Walking a three-helix minibinder across a helical target face

The target is a C-GCAxxG-C-C family (seleno)protein from Methanobrevibacter, and the binder is a 78-residue minibinder. Every structure and every outcome described here was computed by a model; none was measured in an experiment. Whether any of these designs truly binds is unknown.

Target sequence: MGKIDSKQLTDKIQNYRDNGKSCSQSVLTGICTTVDCKLSEEELLSLGKGFSGGIGGTFDEGTCGALTGAIIALGLIYPNDPKMNVALSKQLLKFFQDEFTTLQCGKLTHNGEDKTICDPCCAFIGEKFAQLYNEL

Starting binder sequence: SMLRYMKRYYVERLRSLLEALAAHGVVSPERRAGEAFLARLRLAGKANGDGLTAAEFRELVARTKENAAILRDWRRSQ

Predicted starting complex, target first:
């Protein structure tokens, strides 16, 4: 498998954000249209939607969609390698916690009142995904 | 830290937005204000977003949002 360009991936993710897609939709779809997955863009956008605003648009205790979108992507990329899936998910979690301290959408966004961190979170996960993917 | 990554993210995003607007020939006071703001940060040694005050960070986010909206609207009109 070829290496991916971190800048191109984060730009693609941001383009989804600019067009009104959630953090989870943007990260999942950006990754899975960069690393050739079996699902269509429409299917990927649908698959990520429930993890919007953390979970279900609540902007509360649900995990940041940037992270959950990437976790779903790993499942699609490594459907027959559960050890790889879990190991990479754990590494993404650690990167995210080290940088942002909390996973909770509500804490990151002040219960949806300040979403300035959301695009940074998506870009961060895109960068770390590309880093991990390219090191394999 | 969280805030350092956010500052660096938004500087790079604003720079990329302004470059795209320029490449498409989109002229606006928002683009000019964003370019002037980044020039002021560069002259102050803050080109990568390190050392931004809270007021500077708020302006950075506002300039980014307004230029993102201009590029999005321009693309939809094409």
């Amino acid at each position: 498998m070829g290496k991916i360009d971190s800048k191109q991936l984060t730009d693609k993710i941001q383009n989804y954000r600019d067009n009104g897609k959630s953090c989870s939709q943007s990260v999942l779809t950006g990754i899975c249209t960069t690393v050739d997955c079996k699902l269509s863009e429409e299917e990927l956008l649908s698959l990520g939607k429930g993890f919007s605003g953390g979970i279900g648009g609540t902007f509360d205790e649900g995990t940041c969609g940037a992270l959950t979108g990437a976790i779903i992507a790993l499942g699609l990329i490594y459907p027959n390698d559960p050890k790889m899936n879990v190991a990479l998910s754990k590494q993404l979690l650690k990167f995210f916690q080290d940088e942002f301290t909390t996973l909770q959408c509500g804490k990151l966004t002040h219960n949806g009142e300040d979403k300035t961190i959301c695009d940074p979170c998506c870009a961060f996960i895109g960068e770390k995904f590309a880093q991990l993917y390219n090191e394999l | 830290s969280m805030l350092r990554y956010m500052k660096r993210y938004y500087v790079e995003r604003l720079r990329s937005l302004l470059e795209a607007l320029a490449a498409h020939g989109v002229v606006s006071p928002e683009r000019r204000a964003g370019e002037a703001f980044l020039a002021r940060l560069r002259l102050a040694g803050k080109a990568n977003g390190d050392g931004l005050t809270a007021a500077e960070f708020r302006e950075l986010v506002a300039r980014t949002k307004e230029n993102a909206a201009i590029l999005r609207d321009w693309r939809r009109s094409q």

In the starting model, the binder laid its first helix along a groove-like patch of target helices, with a little help from its third helix. At one end, binder M2 paired backbone to backbone with target E99 and packed on F100 and I117. Next came Y5, which packed on E99, P120, F124 and E127 and hydrogen-bonded to E127 and to the backbone of F124. M6 packed on T116, I117 and P120. Y9 lay on D119, P120 and A123 and hydrogen-bonded to Q14, while Y10 packed on T116 and P120 and hydrogen-bonded to the T116 backbone. At the far end, R13 packed on Q14 and formed a salt bridge with D18. From helix 3, V61 packed on T116. The target patch is therefore mixed: greasy in the middle, with acidic residues around it. Each variant below was compared with the best design so far, called the reference.

The first variant carried R13T. In the starting design, R13 sat near the end of the helix 1 contact strip, packed on target Q14 and paired with the acidic D18. Predicted binding was much weaker, so the reference stayed as it was. The model did not settle on a trustworthy placement for T13. A likely reason is that threonine, short and uncharged, cannot replace the salt bridge to D18.

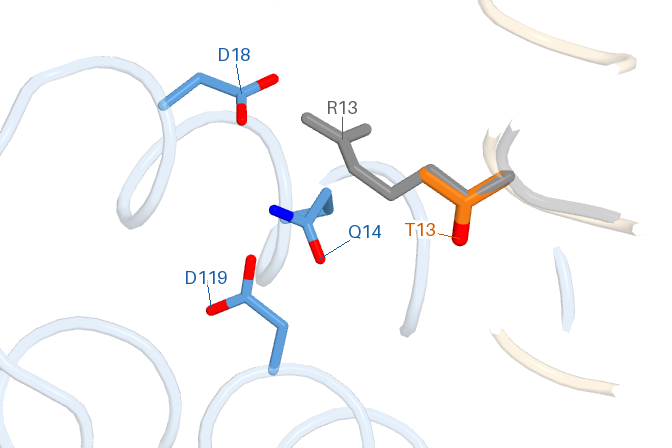
R13T laid onto the earlier design's pose, with the old side chain in gray, the new one in orange and target residues Q14, D18 and D119 in blue. Throughout, dashed lines are the polar contacts of just the one model drawn; the text goes by what most predictions agree on, which may be fewer bonds.

The next variant was A39S, on helix 2, where A39 had no steady contact with the target. The modelled interface improved, and S39 was carried into the reference. The serine did not touch the target either, so the contacts do not explain the gain.

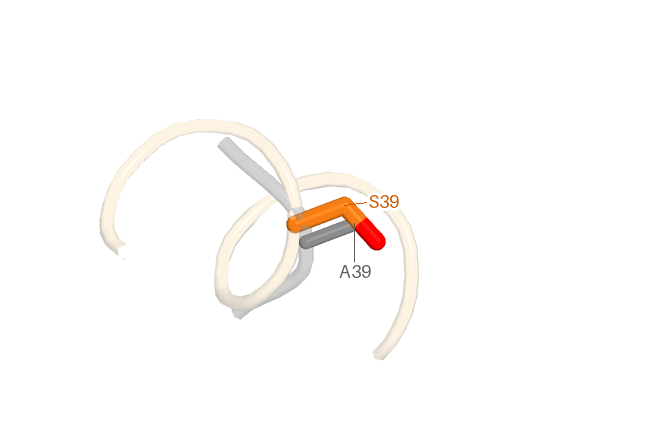
A39S on helix 2, where no target residue is close enough to be drawn.

Two swaps were then made together, Y5I and Y10R, both on helix 1. In the reference, Y5 packed on target E99, P120 and F124 and hydrogen-bonded to E127 and the F124 backbone; Y10 packed on P120 and hydrogen-bonded to the T116 backbone. The pair underperformed the reference by a wide margin in silico and was dropped. Neither new side chain was placed with confidence. Isoleucine has no polar group to replace the tyrosine's hydrogen bonds, which may have hurt, but the two swaps cannot be separated here.

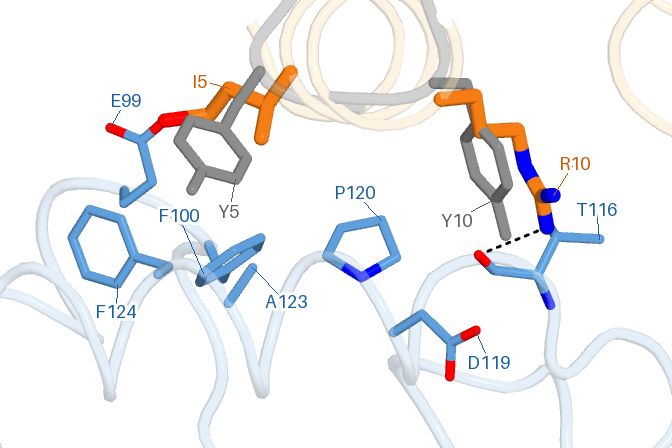
Y5I and Y10R beside target residues E99, F100, T116, D119, P120, A123 and F124.

Position 10 was then tested alone, with Y10H, against the same tyrosine contacts with P120 and the T116 backbone. The modelled interaction became far weaker, and Y10 was kept. Yet H10 still packed on P120 and still hydrogen-bonded to the T116 backbone; the only listed loss was Y5's packing on E99. That seems too small to account for the size of the drop, so the cause stays open.

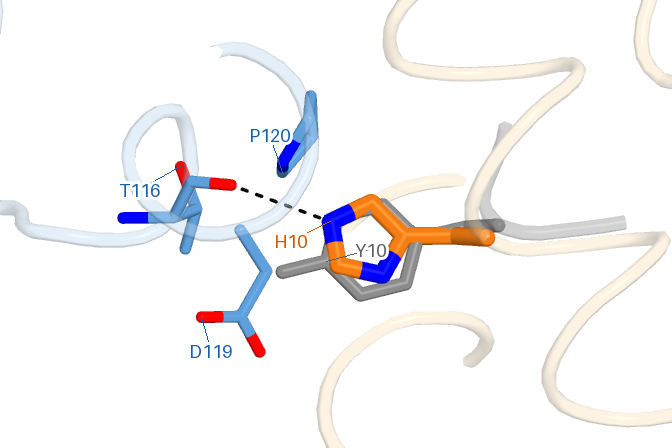
Y10H beside target residues T116, D119 and P120.

Another double variant combined Y9R and R13S. Y9 had packed on target D119, P120 and A123 with a hydrogen bond to Q14, and R13 had held Q14 and D18. The combination was computed to be strongly unfavorable, and the reference did not change. The model gave no reliable position for either new residue. Serine's lack of charge would cost the D18 salt bridge, though how much of the loss belongs to each swap is unknown.

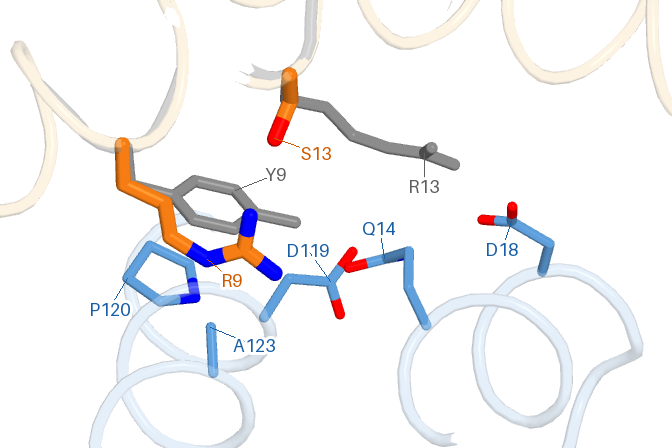
Y9R and R13S laid onto the earlier design's pose, near target residues Q14, D18, D119, P120 and A123.

The next swap, S1E, was at the very start of the chain, in a loop where S1 only grazed target E99. Predicted binding was about the same, and the swap was not carried forward. E1 made no steady contact. Around it, M2 lost its backbone pairing with E99 and its packing on F100 and I117, while L3 gained packing on F100 and Y5 on E127. Repulsion between the new glutamate and acidic E99 may have contributed to this shift.

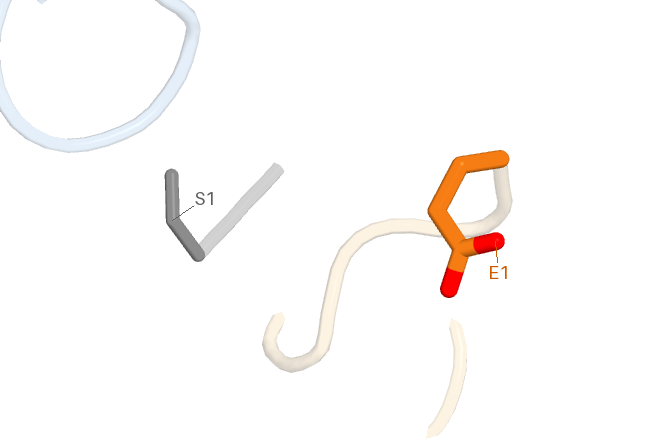
S1E with the old binder laid onto the new pose, where no target residue is close enough to be drawn.

R13Y came next, replacing the arginine that packed on target Q14 and bridged to D18. The variant ran level with the reference in silico, and R13 was retained. Y13 kept the packing on Q14 and exchanged the salt bridge for a hydrogen bond to D18. Nearby, R72 gained a hydrogen bond to the D18 backbone and packing on N19, while M2 lost its backbone pairing with E99 and Y5 its packing there. Tyrosine's polar hydroxyl probably let it keep a hold on D18.

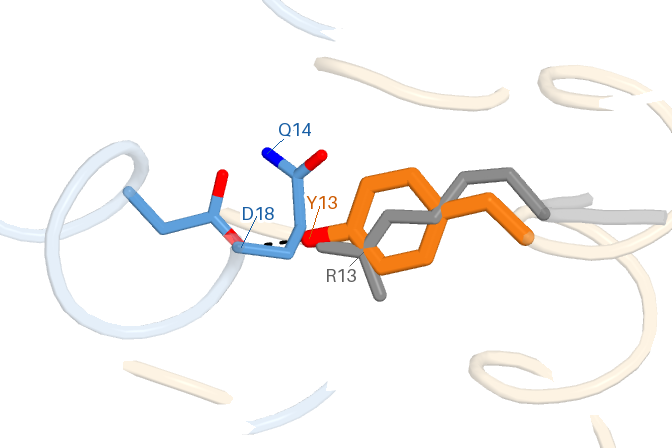
R13Y beside target residues Q14 and D18.

A four-swap variant followed: S1E, M2H, Y9H and R72Y. In the reference, S1 grazed target E99; M2 paired with E99's backbone and packed on F100 and I117; Y9 packed on D119, P120 and A123 and hydrogen-bonded to Q14; and R72, on helix 3, brushed D18 and N19. Predicted binding was much weaker, and none of the four was kept. E1 still only grazed E99, H2 kept only F100, H9 kept only P120, and Y72 merely brushed N19. M6 also lost T116, although R13 gained a salt bridge with D119. The thinner contact at positions 2 and 9 is a plausible cause, but no single swap can be blamed.

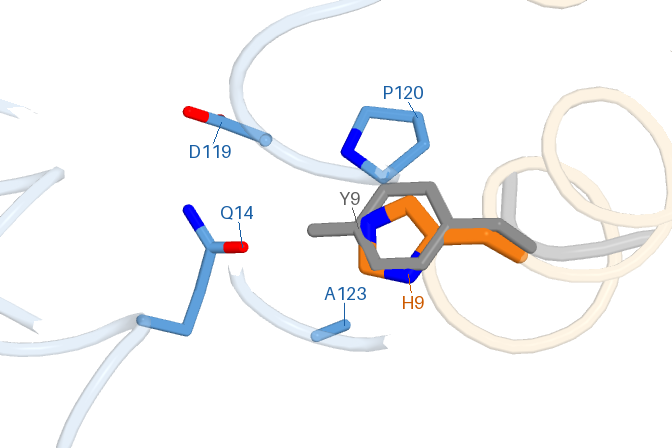
Y9H beside target residues Q14, D119, P120 and A123.

Y5A and R13H were tried together, against the reference's Y5 contacts with target E99, P120, F124 and E127 and R13's with Q14 and D18. The modelled interface deteriorated badly, and both original residues stayed. Neither replacement had a dependable modelled position. Alanine is too small to fill a tyrosine's place and has no polar side-chain group, a likely part of the loss, but the share due to H13 is unresolved.

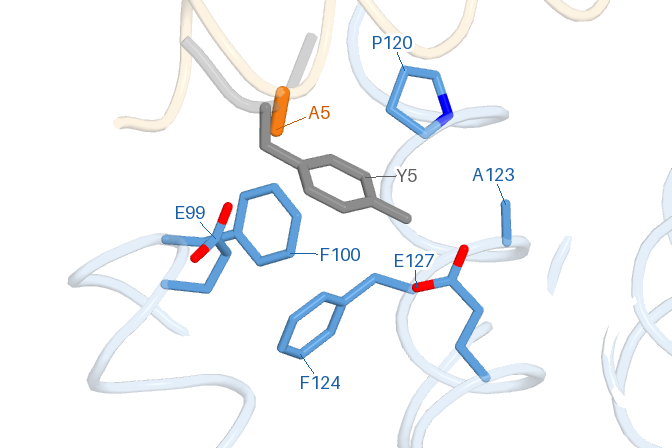
Y5A beside target residues E99, F100, P120, A123, F124 and E127.

Y9F removed just the hydroxyl from Y9, the group behind its hydrogen bond to target Q14. This variant outperformed the reference in silico, and F9 was carried forward. The ring still packed on D119, P120 and A123, while the bond to Q14 was gone. The likely reading is that the aromatic packing matters more here than that one polar contact.

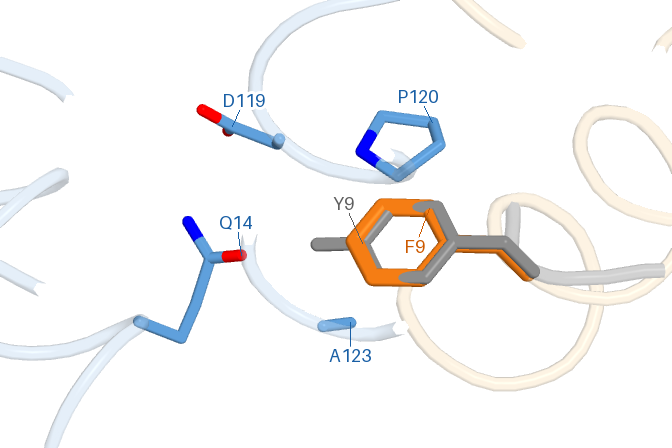
Y9F beside target residues Q14, D119, P120 and A123.

M2A and Y5R were then introduced together. M2 had made backbone hydrogen bonds with target E99 and packed on F100 and I117; Y5 had packed on P120 and F124 and hydrogen-bonded to E127 and the F124 backbone. The modelled interaction got stronger, and both swaps entered the reference. A2 packed only on F100, while R5 packed on E99, F100 and F124 and formed salt bridges with E99 and E127. Arginine's positive charge suits those two acids, though the gain cannot be assigned to either swap alone.

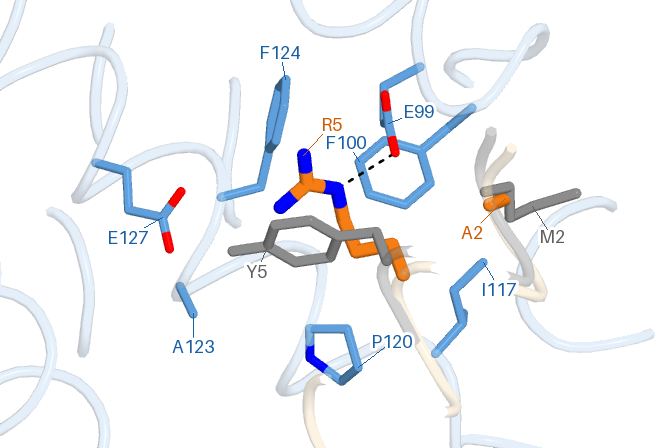
Y5R and M2A beside target residues E99, F100, I117, P120, A123, F124 and E127.

F9L was tried next, replacing the ring that lay on target D119, P120 and A123. It was computed to be strongly unfavorable, and F9 stayed. L9 was not placed with confidence. Leucine is greasy but lacks a flat aromatic ring, which may be what this spot needs.

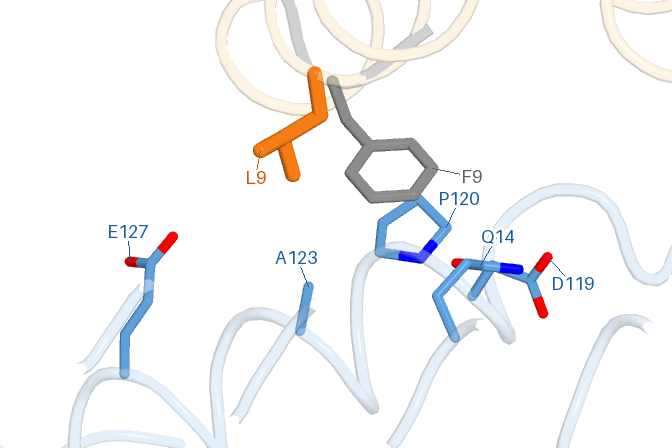
F9L laid onto the earlier design's pose, near target residues Q14, D119, P120, A123 and E127.

Y10K returned to position 10, where the tyrosine packed on target T116 and P120 and hydrogen-bonded to the T116 backbone. The variant fell far short of the reference in predicted binding and was set aside. No reliable pose emerged for K10. Lysine has no aromatic ring to pack in the tyrosine's place, a probable part of the problem.

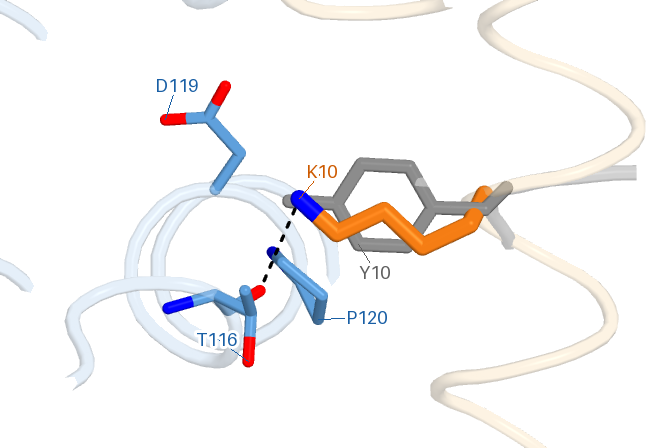
Y10K beside target residues T116, D119 and P120.

Four swaps came together next: R5Y, G34A, K65N and R72K. R5 held target E99 and E127 through salt bridges and packed on E99, F100 and F124; R72 hydrogen-bonded to the D18 backbone; G34, on helix 2, and K65, on helix 3, had no steady target contact. The modelled interface improved, and all four were carried forward. Y5 packed on P120, F124 and E127 and hydrogen-bonded to E127 and the F124 backbone, while K72 kept the D18 bond. A34 and N65 still touched nothing. A2 gained a backbone pairing with E99 and F57 gained packing on T116, while R76 lost a hydrogen bond to N19. The gain belongs to the group, and no one swap can claim it.

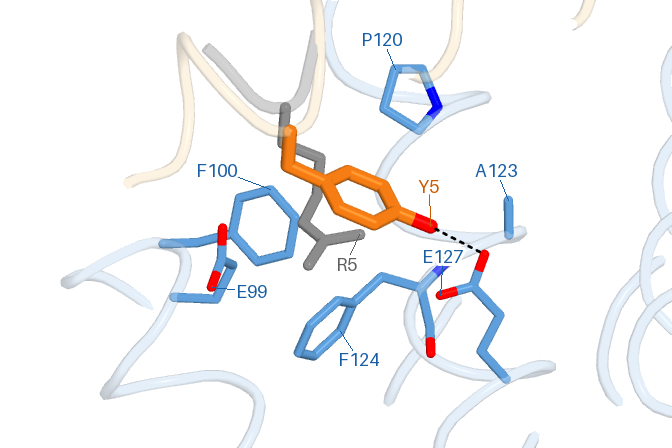
R5Y beside target residues E99, F100, P120, A123, F124 and E127.

R13N and F57L formed the next pair. R13 packed on target Q14 and bridged to D18, and F57, on helix 3, packed on T116. Predicted binding was much weaker, and neither swap was kept. The model was unsure where both new side chains belonged. Asparagine has no charge with which to keep the salt bridge, but the effect of L57 cannot be told apart from it.

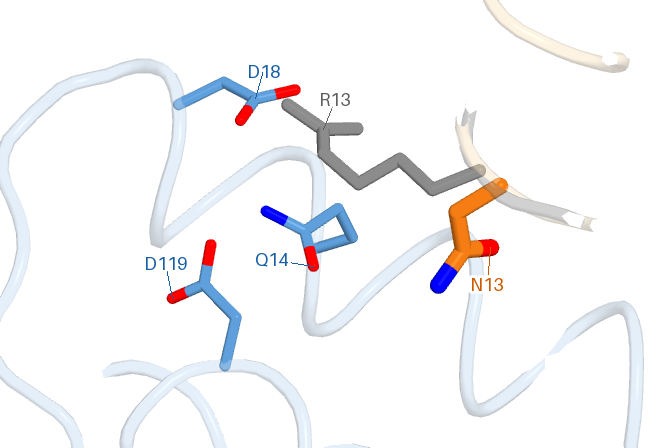
R13N laid onto the earlier design's pose, near target residues Q14, D18 and D119.

M6F put a ring in place of the flexible methionine that packed on target T116, I117 and P120. The variant underperformed heavily in silico, and M6 was retained. F6 touched the same three residues, but its neighbors shifted: A2 lost its backbone pairing with E99 and its packing on F100, and F57 lost T116, while Y5 gained contacts with E99 and A123. The bulkier, stiffer ring may have pushed the helix out of its preferred seat.

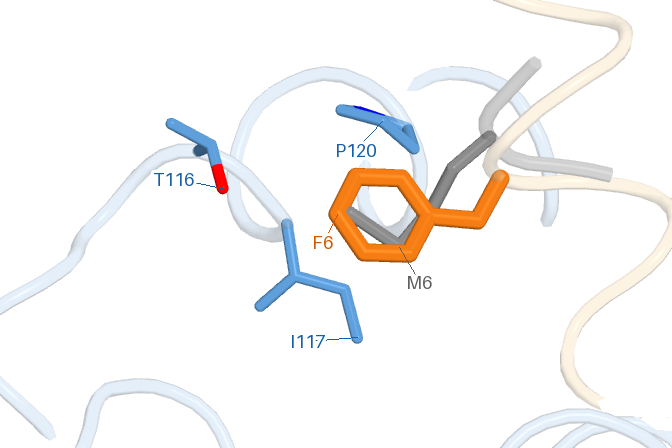
M6F beside target residues T116, I117 and P120.

V61H changed a helix 3 residue that packed on target T116. Predicted binding was weaker, and V61 stayed. H61 still packed on T116, and S1 even gained a backbone hydrogen bond to E99, so the contacts do not show why.

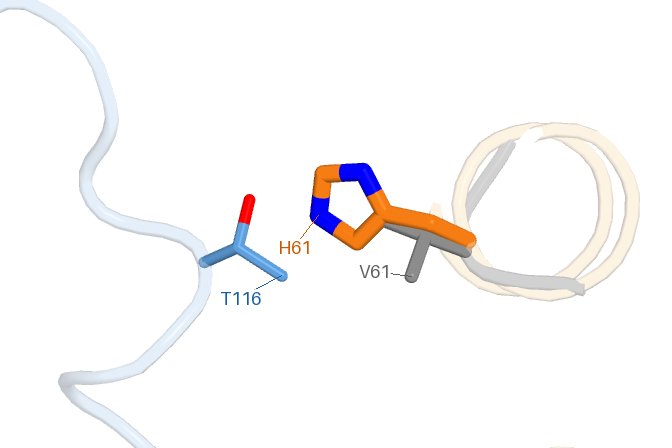
V61H beside target residue T116.

K72A removed the helix 3 lysine that hydrogen-bonded to the backbone of target D18. The modelled interaction was practically unchanged, and K72 was kept in the reference. A72 made no steady contact, which suggests that the lost hydrogen bond contributed little.

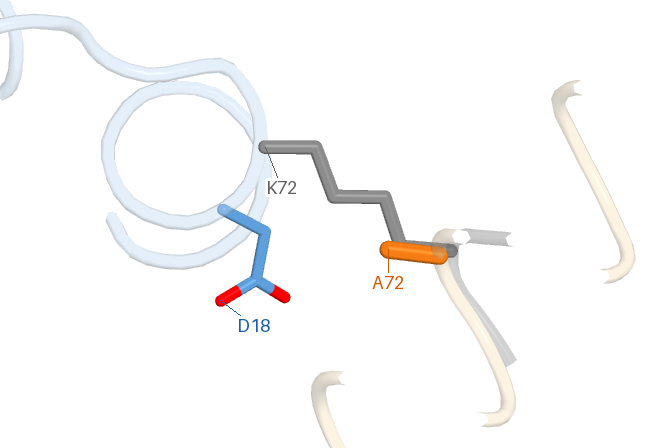
K72A beside target residue D18.

A2I enlarged the small residue that paired backbone to backbone with target E99 and packed on F100. The swap was computed to be unfavorable, and A2 stayed. I2 lost both contacts, although Y5 gained packing on E99. The larger side chain may fit poorly so close to the target.

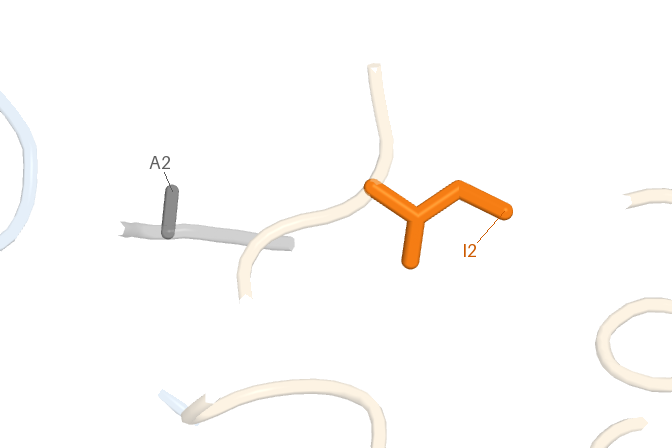
A2I with the old binder laid onto the new pose, where no target residue is close enough to be drawn.

The overall best was therefore the reference that came out of the four-swap variant with R5Y. It differs from the start by M2A, Y9F, G34A, A39S, K65N and R72K, and its predicted binding is far stronger than the starting design's.

Final binder sequence: SALRYMKRFYVERLRSLLEALAAHGVVSPERRAAEAFLSRLRLAGKANGDGLTAAEFRELVARTNENAAILKDWRRSQ

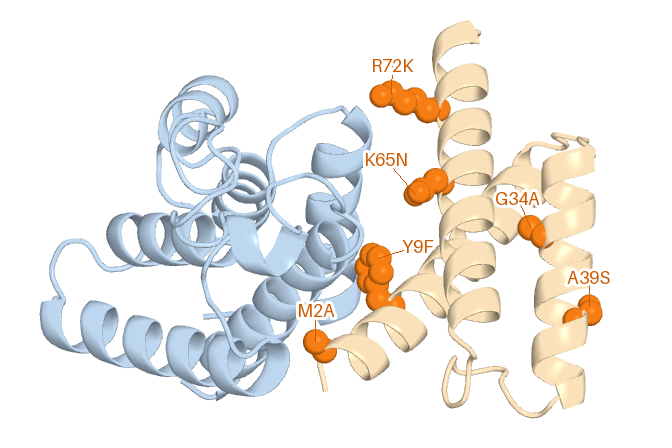
The whole final complex, with the target in pale blue, the binder in pale orange and the side chains that differ from the start as orange spheres.

What this target wants, as far as the predictions go, is a first helix that carries nearly the whole interface. At position 9 they favor a flat aromatic without a polar group, set on target D119, P120 and A123: phenylalanine beat tyrosine, and leucine lost badly. At position 10 they favor tyrosine, since histidine and lysine each fared much worse alone, even though histidine kept the same contacts. Position 13 wants a side chain that can reach D18 with a charge or a hydroxyl: arginine and tyrosine came out level, while threonine did poorly. Serine, histidine and asparagine also appeared there in losing variants, but always beside another swap.

Position 5 seems to want a long side chain with polar reach toward E127. Both tyrosine and arginine appeared in improving variants, though always with other swaps, so their ranking is unsettled. Position 6 favors flexible methionine over phenylalanine. Position 2 favors small alanine over isoleucine; whether alanine beats methionine was never tested alone. On helix 3, valine at 61 is preferred to histidine, and the contact from position 72 looks dispensable. F57 touches T116, but its worth was never isolated.

The main things to avoid are losing the ring at 9 or 10, a short uncharged residue at 13, and extra bulk at 2 or 6. Two cautions go with this advice: keeping a contact did not guarantee a good prediction, and A39S helped without touching the target at all.